The target, a helix-turn-helix protein from Hyphomicrobiales (possibly a single domain of it): MKLTQWRLTQIKTLTECAALFGLASARTYQRYETGETRADADLVEVIARRTDGQVTATDMHDTRLDWLKVNRPEKFPEAAE

The starting nanobody, numbered sequentially along its chain: EVQLQASGGGLVQAGGSLRLSCAASGSIGAFRLWAWYRQSPGKERELVAKSYGTKTRYADSVKGRFTISNDAAKNTVDLQMNSLKPEDTAVYYCNAEVLRSRRGILTVDDVWGQGTQVTVSS

Backbone model:
Amino acid sequence: MKLTQWRLTQIKTLTECAALFGLASARTYQRYETGETRADADLVEVIARRTDGQVTATDMHDTRLDWLKVNRPEKFPEAAE
Amino acid sequence: EVQLQASGGGLVQAGGSLRLSCAASGSIGAFRLWAWYRQSPGKERELVAKSYGTKTRYADSVKGRFTISNDAAKNTVDLQMNSLKPEDTAVYYCNAEVLRSRRGILTVDDVWGQGTQVTVSS
């Protein structure tokens, strides 16, 4: 499942998730949750482990890809035609 | 933008009760999650209680003594604190996740109120 969905089902704040995943702030965590910042392999592994496999590497990739398609459409020129 | 104003703090003797209130103003969004945090001197800020719709969660140290409630019509959240102990002495902060649309993108804003001092004397 997507990270946002997982967080809401756990009824966790942004601050709680920042602490859970070893991130410096709620805002830093939120950028990963929305896909604004790409989560690297080490963070993806931490997220997968601490969500008991419910948030997968594919989930993190799809979140980043969706953000890029909305916010950086020039990276996808066939879709922009 | 959304502003949160916390109130109801004060001095109370051990075993007493206080009710904190947090009111939102300037709101242009929907509130997803309300929380109360507290911070004692020399300690990190800790979660006390959280509310999402009708669901609530509490820190173990306050469970059974504190009750969080929200009023969606008034955009307020309260914390009823009963059976207060000296270790409950802290600055209490309210926090909200506000759902907002920016440039057609739905985002969550993390909003904090100013603290209100709670002092529990023995």
């Amino acid at each position: 499942m997507k990270l946002t969905q997982w967080r809401l089902t756990q009824i966790k704040t942004l601050t709680e998730c920042a602490a859970l995943f070893g991130l410096a702030s709620a805002r830093t965590y939120q950028r990963y949750e929305t896909g604004e910042t790409r989560a690297d392999a080490d963070l993806v592994e931490v997220i997968a482990r601490r969500t008991d496999g419910q948030v997968t590497a594919t989930d993190m990739h799809d979140t980043r890809l969706d953000w890029l398609k909305v916010n950086r459409p020039e990276k996808f020129p066939e879709a922009a035609e | 933008e959304v502003q949160l104003q916390a109130s109801g703090g004060g001095l109370v003797q051990a075993g007493g009760s206080l009710r904190l209130s947090c009111a939102a103003s300037g709101s242009i969004g929907a509130f997803r999650l309300w929380a109360w945090y507290r911070q004692s001197p020399g300690k990190e800020r800790e979660l006390v209680a959280k509310s999402y719709g009708t669901k609530t969660r509490y820190a173990d140290s306050v469970k059974g003594r504190f009750t969080i409630s929200n009023d969606a019509a008034k955009n307020t959240v309260d914390l009823q604190m009963n059976s207060l102990k000296p270790e409950d002495t802290a600055v209490y902060y309210c926090n909200a996740e506000v759902l907002r649309s920016r440039r057609g993108i739905l985002t969550v804003d993390d909003v904090w109120g100013q603290g209100t001092q709670v002092t529990v004397s023995s």

The site combined a target loop, Ile11 to Thr13, with helical residues including Arg7, Leu14, Glu16, Gln30 and Val70. The binder's CDR1, CDR2 and framework Tyr37 met the loop, while CDR3 lay mainly against the helices. All structures and binding outcomes here were computed, and none was measured in an assay.

The first design made R57E in CDR2, where the arginine grazed the target's Ile11. In its presence, predicted binding appeared diminished. The model could not place the variant reliably, and so light a contact did little to explain the loss.

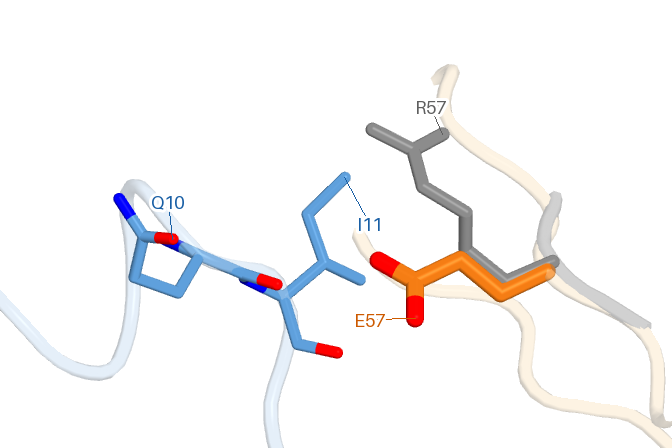
R57E near target Gln10 and Ile11, overlaid on the earlier pose, with the old side chain gray, the new one orange and target residues blue. In every panel, a dashed line is a polar contact in that particular model; the text counts only contacts that most of the models share.

R57D changed the same arginine, together with I105L in CDR3, where the isoleucine rested on the target's Val70. This variant was predicted to be less able to bind than the starting design. Its position was uncertain, and either the reversed charge or the altered branching could have been responsible.

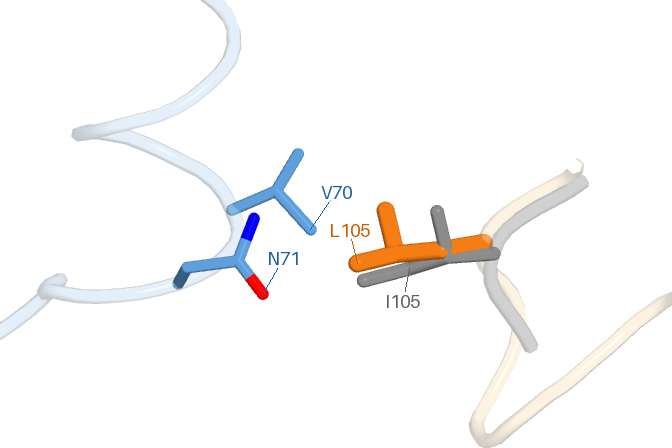
I105L near target Val70 and Asn71, overlaid on the earlier pose.

R57K was paired with E97I. In CDR3, Glu97 formed a salt bridge with the target's Arg7, lay against Leu14 and hydrogen-bonded to its backbone. The pair was a loss for predicted binding, with no dependable pose. Lysine kept the charge at 57, whereas isoleucine could make neither polar bond at 97, so E97I was the likelier cause.

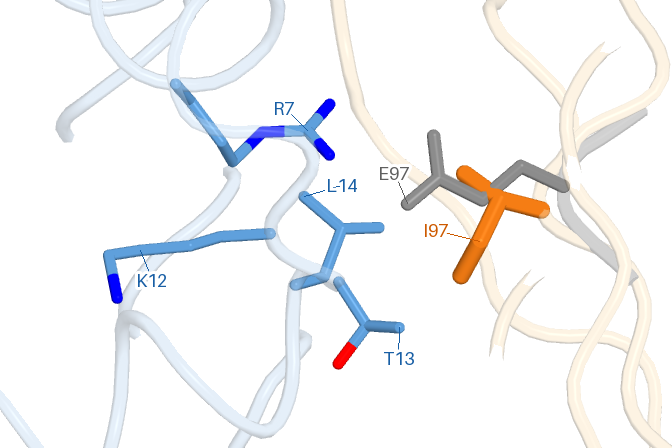
E97I near target Arg7, Thr13 and Leu14, overlaid on the earlier pose.

D110I replaced a CDR3 aspartate that sat against the target's Leu14. With the starting design as the baseline, it lowered predicted affinity. No trustworthy pose emerged. A hydrophobic partner might have seemed apt for leucine, but the aspartate may have helped shape CDR3.

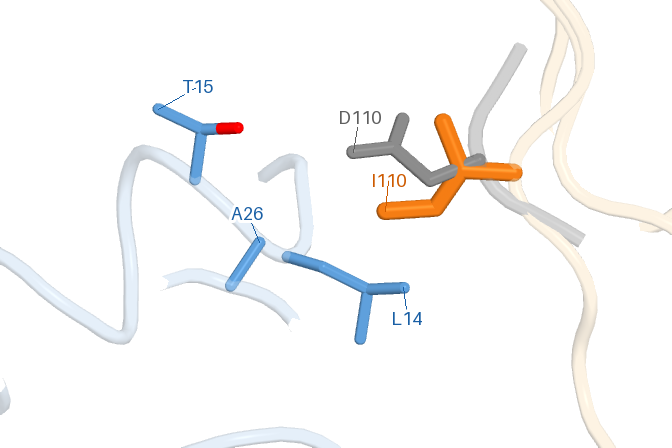
D110I near target Leu14, Thr15 and Ala26.

L33N and A35S changed CDR1, where Leu33 leaned on the target's Thr13 and Ala35 just reached it. Their computed effect on binding was detrimental, and the binder's placement became unclear. Both added polarity where the threonine's methyl group may have preferred nonpolar neighbors.

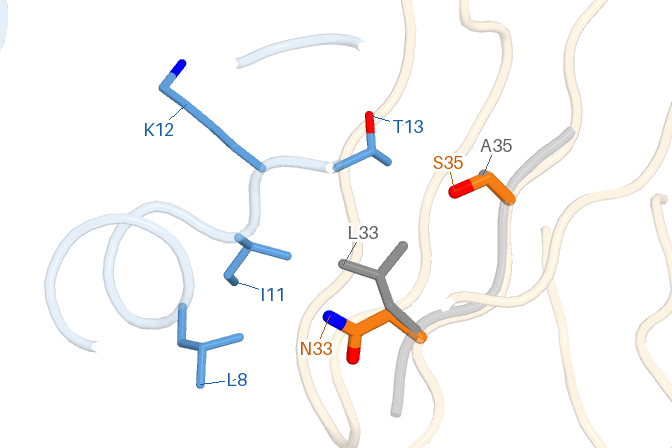
L33N and A35S near target Leu8, Ile11 and Thr13, overlaid on the earlier pose.

K50Y replaced a CDR2 lysine that lay along the target's Ile11, hydrogen-bonded to its backbone and formed a salt bridge with Glu16. The model estimated that it diminished binding, and gave no reliable pose. Tyrosine lacked the positive charge that had probably anchored this part of the interface.

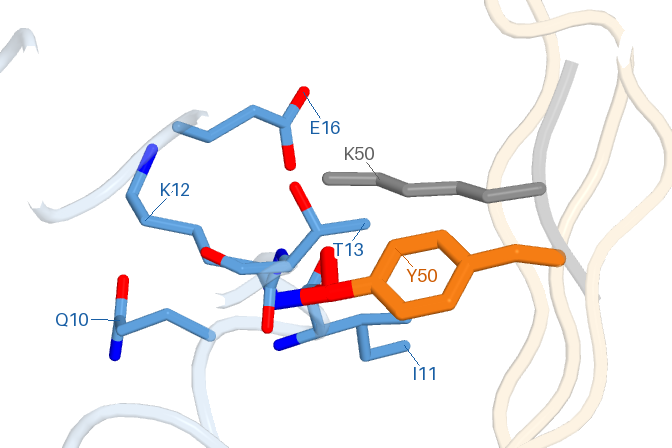
K50Y near target Ile11, Lys12 and Glu16.

E97F changed only the glutamate that engaged the target's Arg7 and Leu14. In its presence, modelled binding appeared diminished. The pose was unresolved, but an aromatic ring could supply neither the salt bridge nor the hydrogen bond, which suggested that bulk was no substitute for them.

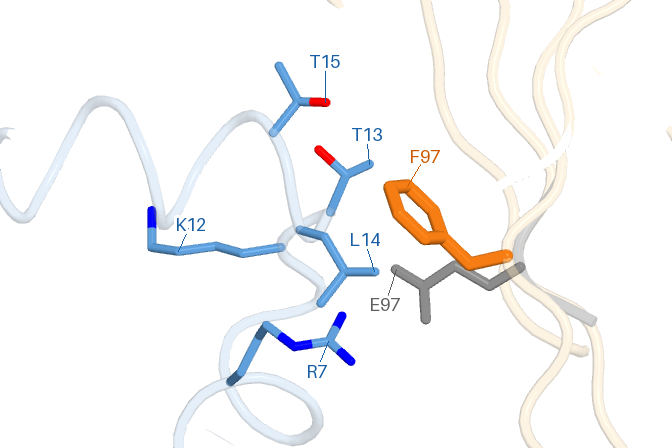
E97F near target Arg7, Thr13 and Leu14, overlaid on the earlier pose.

R102V replaced a CDR3 arginine that had no consistent contact with the target. The variant was predicted to be far better able to bind, and became the best design so far. The valine made no lasting contact either, so the interface did not explain the gain. A change in the loop's preferred shape, or the removal of a positive charge, may have contributed.

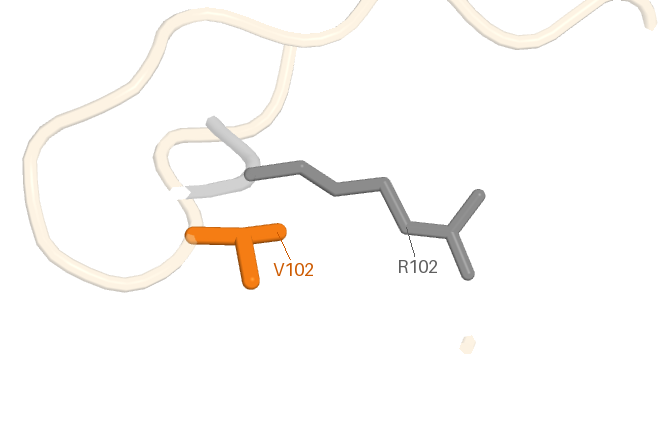
R102V, with no target residue close enough to draw.

V108I was then tried on the R102V design, at a CDR3 position whose backbone hydrogen-bonded to the target's Gln30. It was a large loss for predicted binding. The model found no convincing placement, and since isoleucine could offer the same backbone bond, the contacts gave no explanation.

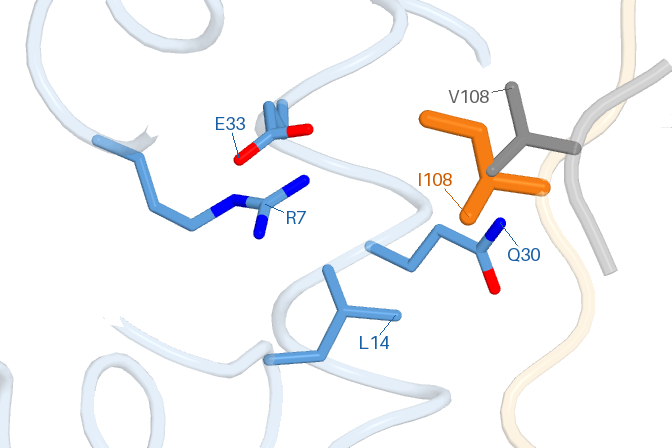
V108I near target Leu14, Gln30 and Glu33.

G29S in CDR1 and S101L in CDR3 changed residues that did not steadily touch the target. Relative to the best design so far, they kept predicted affinity at about baseline and were not retained. Both new side chains also stayed off the target, which probably explained the tolerance.

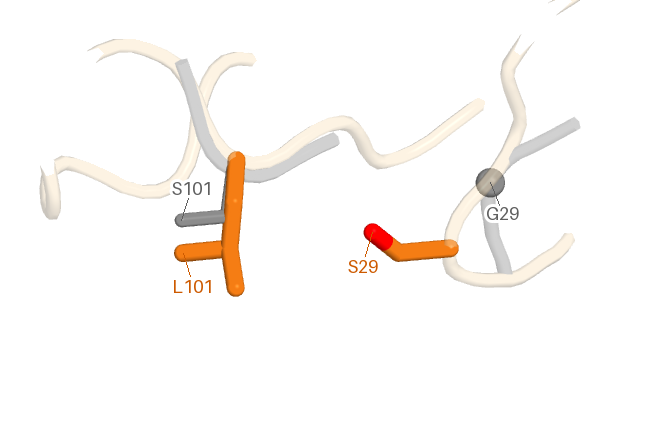
G29S and S101L, with no target residue close enough to draw.

R32K, Y52P and E97D came together. Arg32 in CDR1 lay on the target's Leu8, near the like charge of Arg7; Tyr52 in CDR2 covered Leu8 and Ile11; and Glu97 paired with Arg7. The computed effect was strongly detrimental, leaving the pose in doubt. Proline may have distorted CDR2, or aspartate may have been too short for the salt bridge, but the causes could not be separated.

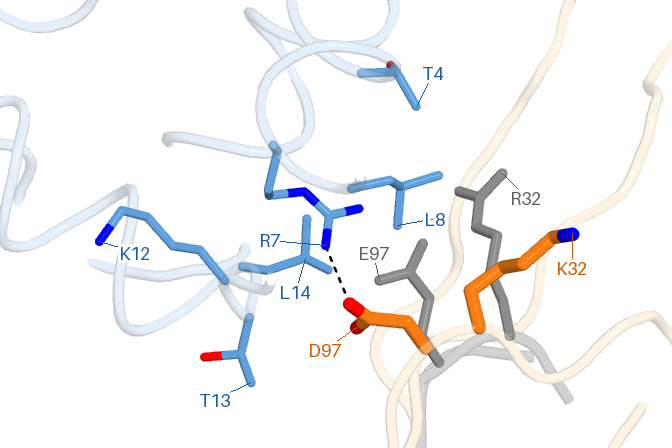
E97D and R32K near target Arg7, Leu8 and Leu14.

The next design combined F31E in CDR1 with I105A and V108I. In the best design so far, Phe31 and Ile105 had no stable target contacts, and Val108 made its backbone bond to the target's Gln30. The model estimated that the combination boosted binding, and all three were carried forward.

Ile108 kept that bond and nestled against the target's Leu14, Gln30 and Thr34. Ala105 met target Val70, Glu31 brushed target Leu8, and the binder's Leu106 gained target Thr4 and Thr34, although Lys50 lost its packing against target Glu16. Since V108I alone had fared badly, its fit apparently depended on its companions, perhaps because the smaller Ala105 let CDR3 settle differently.

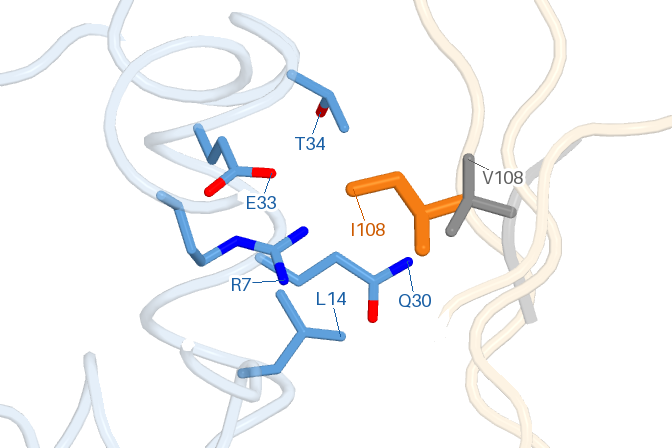
V108I near target Leu14, Gln30 and Thr34.

L33I, Y52T and I108L followed. Leu33 touched the target's Leu8 and Thr13, Tyr52 touched Leu8, and Ile108 sat against Leu14, Gln30 and Thr34. In their presence, predicted binding appeared greatly diminished, with no settled pose. Two replacements merely moved a branch point, so exact shape may have mattered, though losing the tyrosine ring was an equally plausible cause.

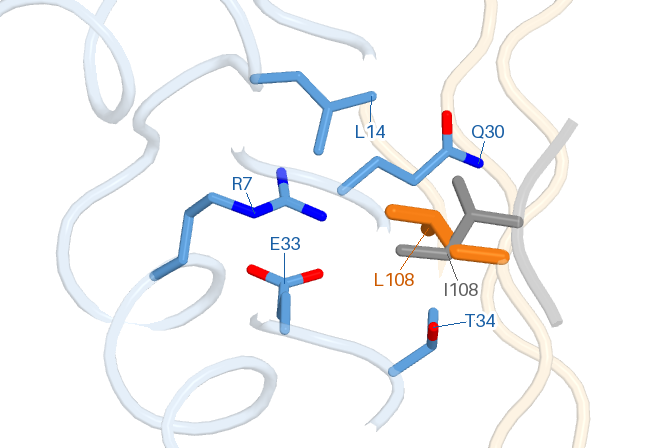
I108L near target Leu14, Gln30 and Thr34.

E31W, E97L and A105V altered the light contact with the target's Leu8, the bonds to Arg7 and Leu14, and the contact with Val70, respectively. The variant was expected to be far less able to bind, and could not be placed with confidence. Losing the carboxylate at 97 was a likely cause, although the added bulk elsewhere could also have hurt.

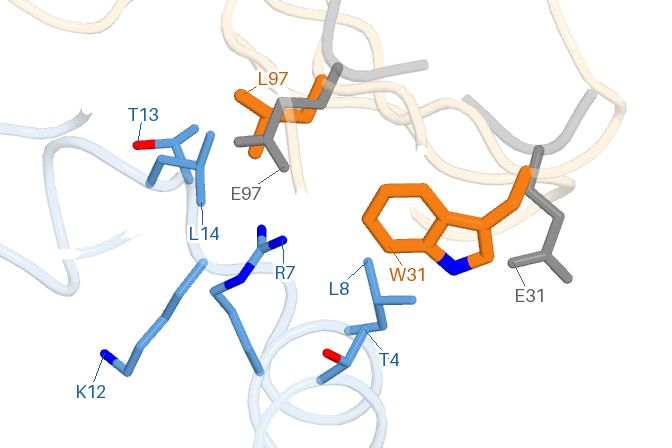
E97L and E31W near target Arg7, Leu8 and Leu14, overlaid on the earlier pose.

E97S, made alone, again replaced the partner of the target's Arg7 and Leu14. It was a large loss for predicted binding and left the pose undetermined. Serine was polar but short and uncharged. Together with the earlier variants, it suggested that the position needed glutamate's charge and probably its reach.

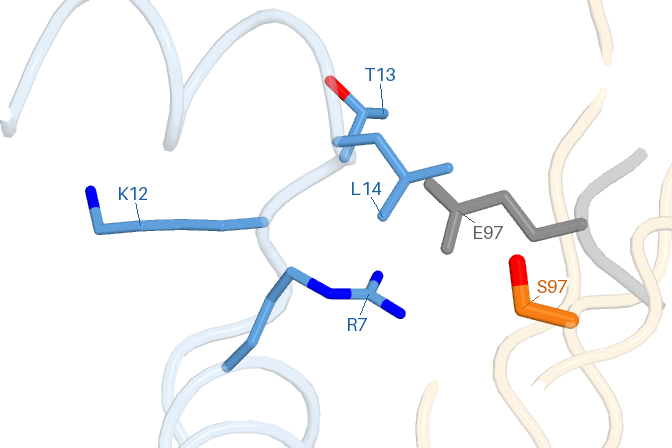
E97S near target Arg7, Thr13 and Leu14.

R57E was tried again, now in a background where Arg57 rested on the target's Ile11. Against the best design so far, it kept predicted affinity near baseline and was not adopted. Glu57 still lay on Ile11, and the binder's Leu47 gained contact with target Glu16. The aliphatic stem of either side chain apparently sufficed here, and the improved interface may have absorbed a change that the starting design could not.

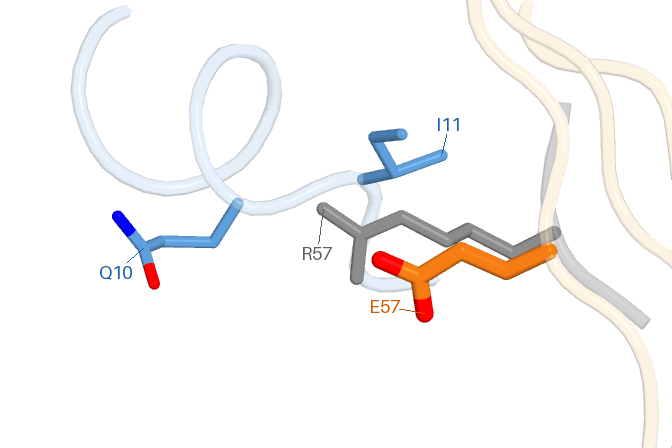
R57E near target Gln10 and Ile11.

R32I was combined with L99V in CDR3. Arg32 by then had no regular target contact, and Leu99 only skimmed the target's Thr4, Arg7 and Leu8. The computed effect was favorable, and the pair joined the best design so far.

Val99 settled onto target Thr4, while Ile32 stayed off the target. The binder's Lys55 gained a hydrogen bond to the backbone of target Thr9, Glu97 reached target Thr13 and Ile108 reached target Glu33, while Leu106 left target Thr34. The compact valine may have allowed closer seating, or removing a positive charge may have eased the approach to target Arg7. Neither replacement was tested alone.

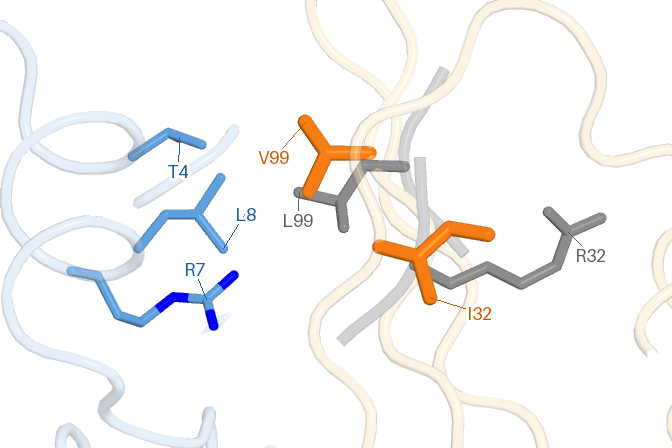
L99V and R32I near target Thr4, Arg7 and Leu8.

L33S and K50Y came next. Leu33 lay on the target's Ile11 and Thr13, and Lys50 held the Ile11 backbone and Glu16. The model estimated that the pair sharply diminished binding.

Ser33 only grazed target Leu8. Tyr50 spread over the target's Ile11 to Thr13 and bonded to the Lys12 backbone, while the binder's Arg57 took over the lysine's polar bonds. However, Glu97 lost its contact with target Thr13 and its bond to the Leu14 backbone, and Ile108 also left Leu14. The new contacts seemed to have come at the cost of CDR3's fit.

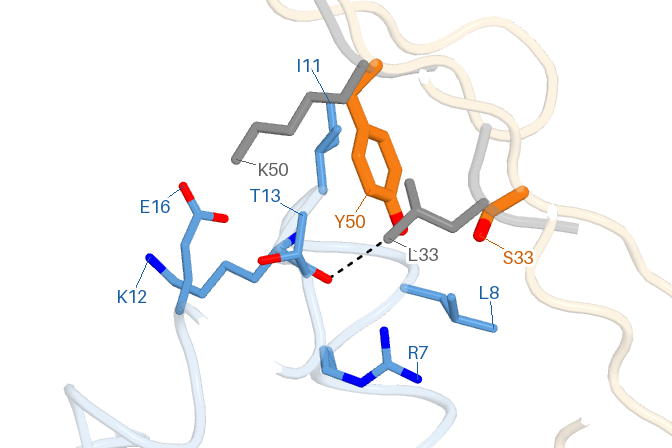
K50Y and L33S near target Ile11, Lys12, Thr13 and Glu16.

Y52D, V99I and R103S changed residues that rested on the target's Leu8, Thr4 and Val70, respectively. In their presence, predicted binding appeared diminished. Asp52 came away from the target, Ile99 shifted to Leu8, and Ser103 scarcely reached Val70. The binder's Tyr37 regained a hydrogen bond to target Thr13, but Ile108 lost target Glu33. Short polar side chains probably covered the hydrophobic Leu8 and Val70 poorly, though no single replacement could be blamed.

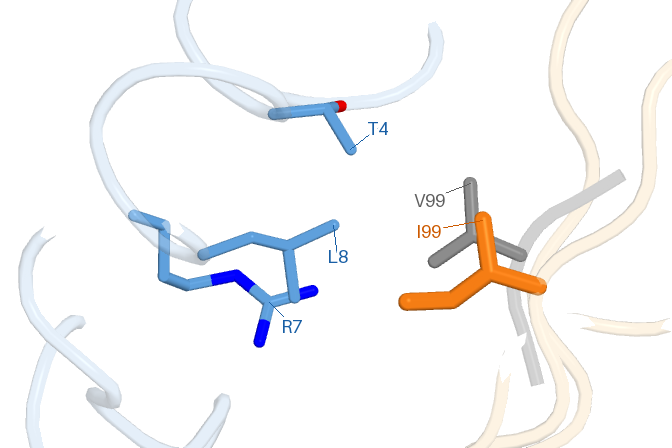
V99I near target Thr4, Arg7 and Leu8.

The best design overall carried F31E, R32I, L99V, R102V, I105A and V108I. It was predicted to bind far better than the start, with a confidently modelled interface.

Its sequence: EVQLQASGGGLVQAGGSLRLSCAASGSIGAEILWAWYRQSPGKERELVAKSYGTKTRYADSVKGRFTISNDAAKNTVDLQMNSLKPEDTAVYYCNAEVVRSVRGALTIDDVWGQGTQVTVSS

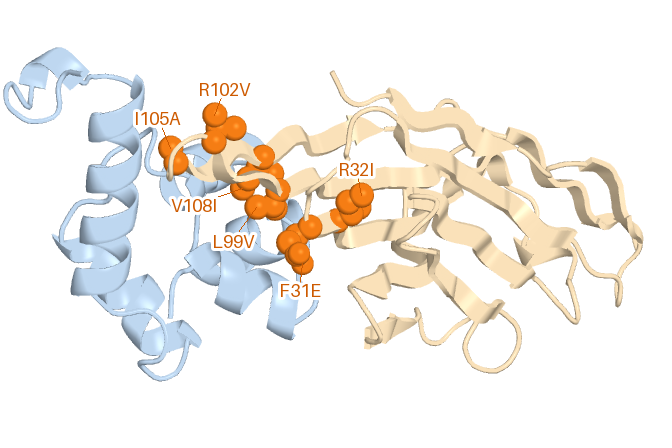
The final complex, with the target pale blue, the binder pale orange and side chains that differ from the start as orange spheres.

For this target, the predictions favored two charged anchors on the binder: Glu97 for the target's Arg7 and Leu14 backbone, and Lys50 for its Glu16 and Ile11 backbone. Asp110 beside target Leu14 was also worth keeping, and Lys55 supplied a further bond to the target's Thr9 backbone.

Around these, the predictions favored closely fitted packing, although the evidence came mostly from combined replacements. Leu33 covered target Ile11 and Thr13, Tyr52 covered target Leu8, and Val99 and Leu106 met target Thr4. The long Arg103 and small Ala105 shared target Val70, and Ile108 lay against target Leu14, Gln30, Glu33 and Thr34. Away from the interface, valine was strongly preferred to arginine at 102, while position 57 tolerated a charge reversal only in the improved background.

The predictions argued against replacing either anchor, putting short polar residues at 33, 52 or 103, and introducing Ile108 without the replacements that accompanied it.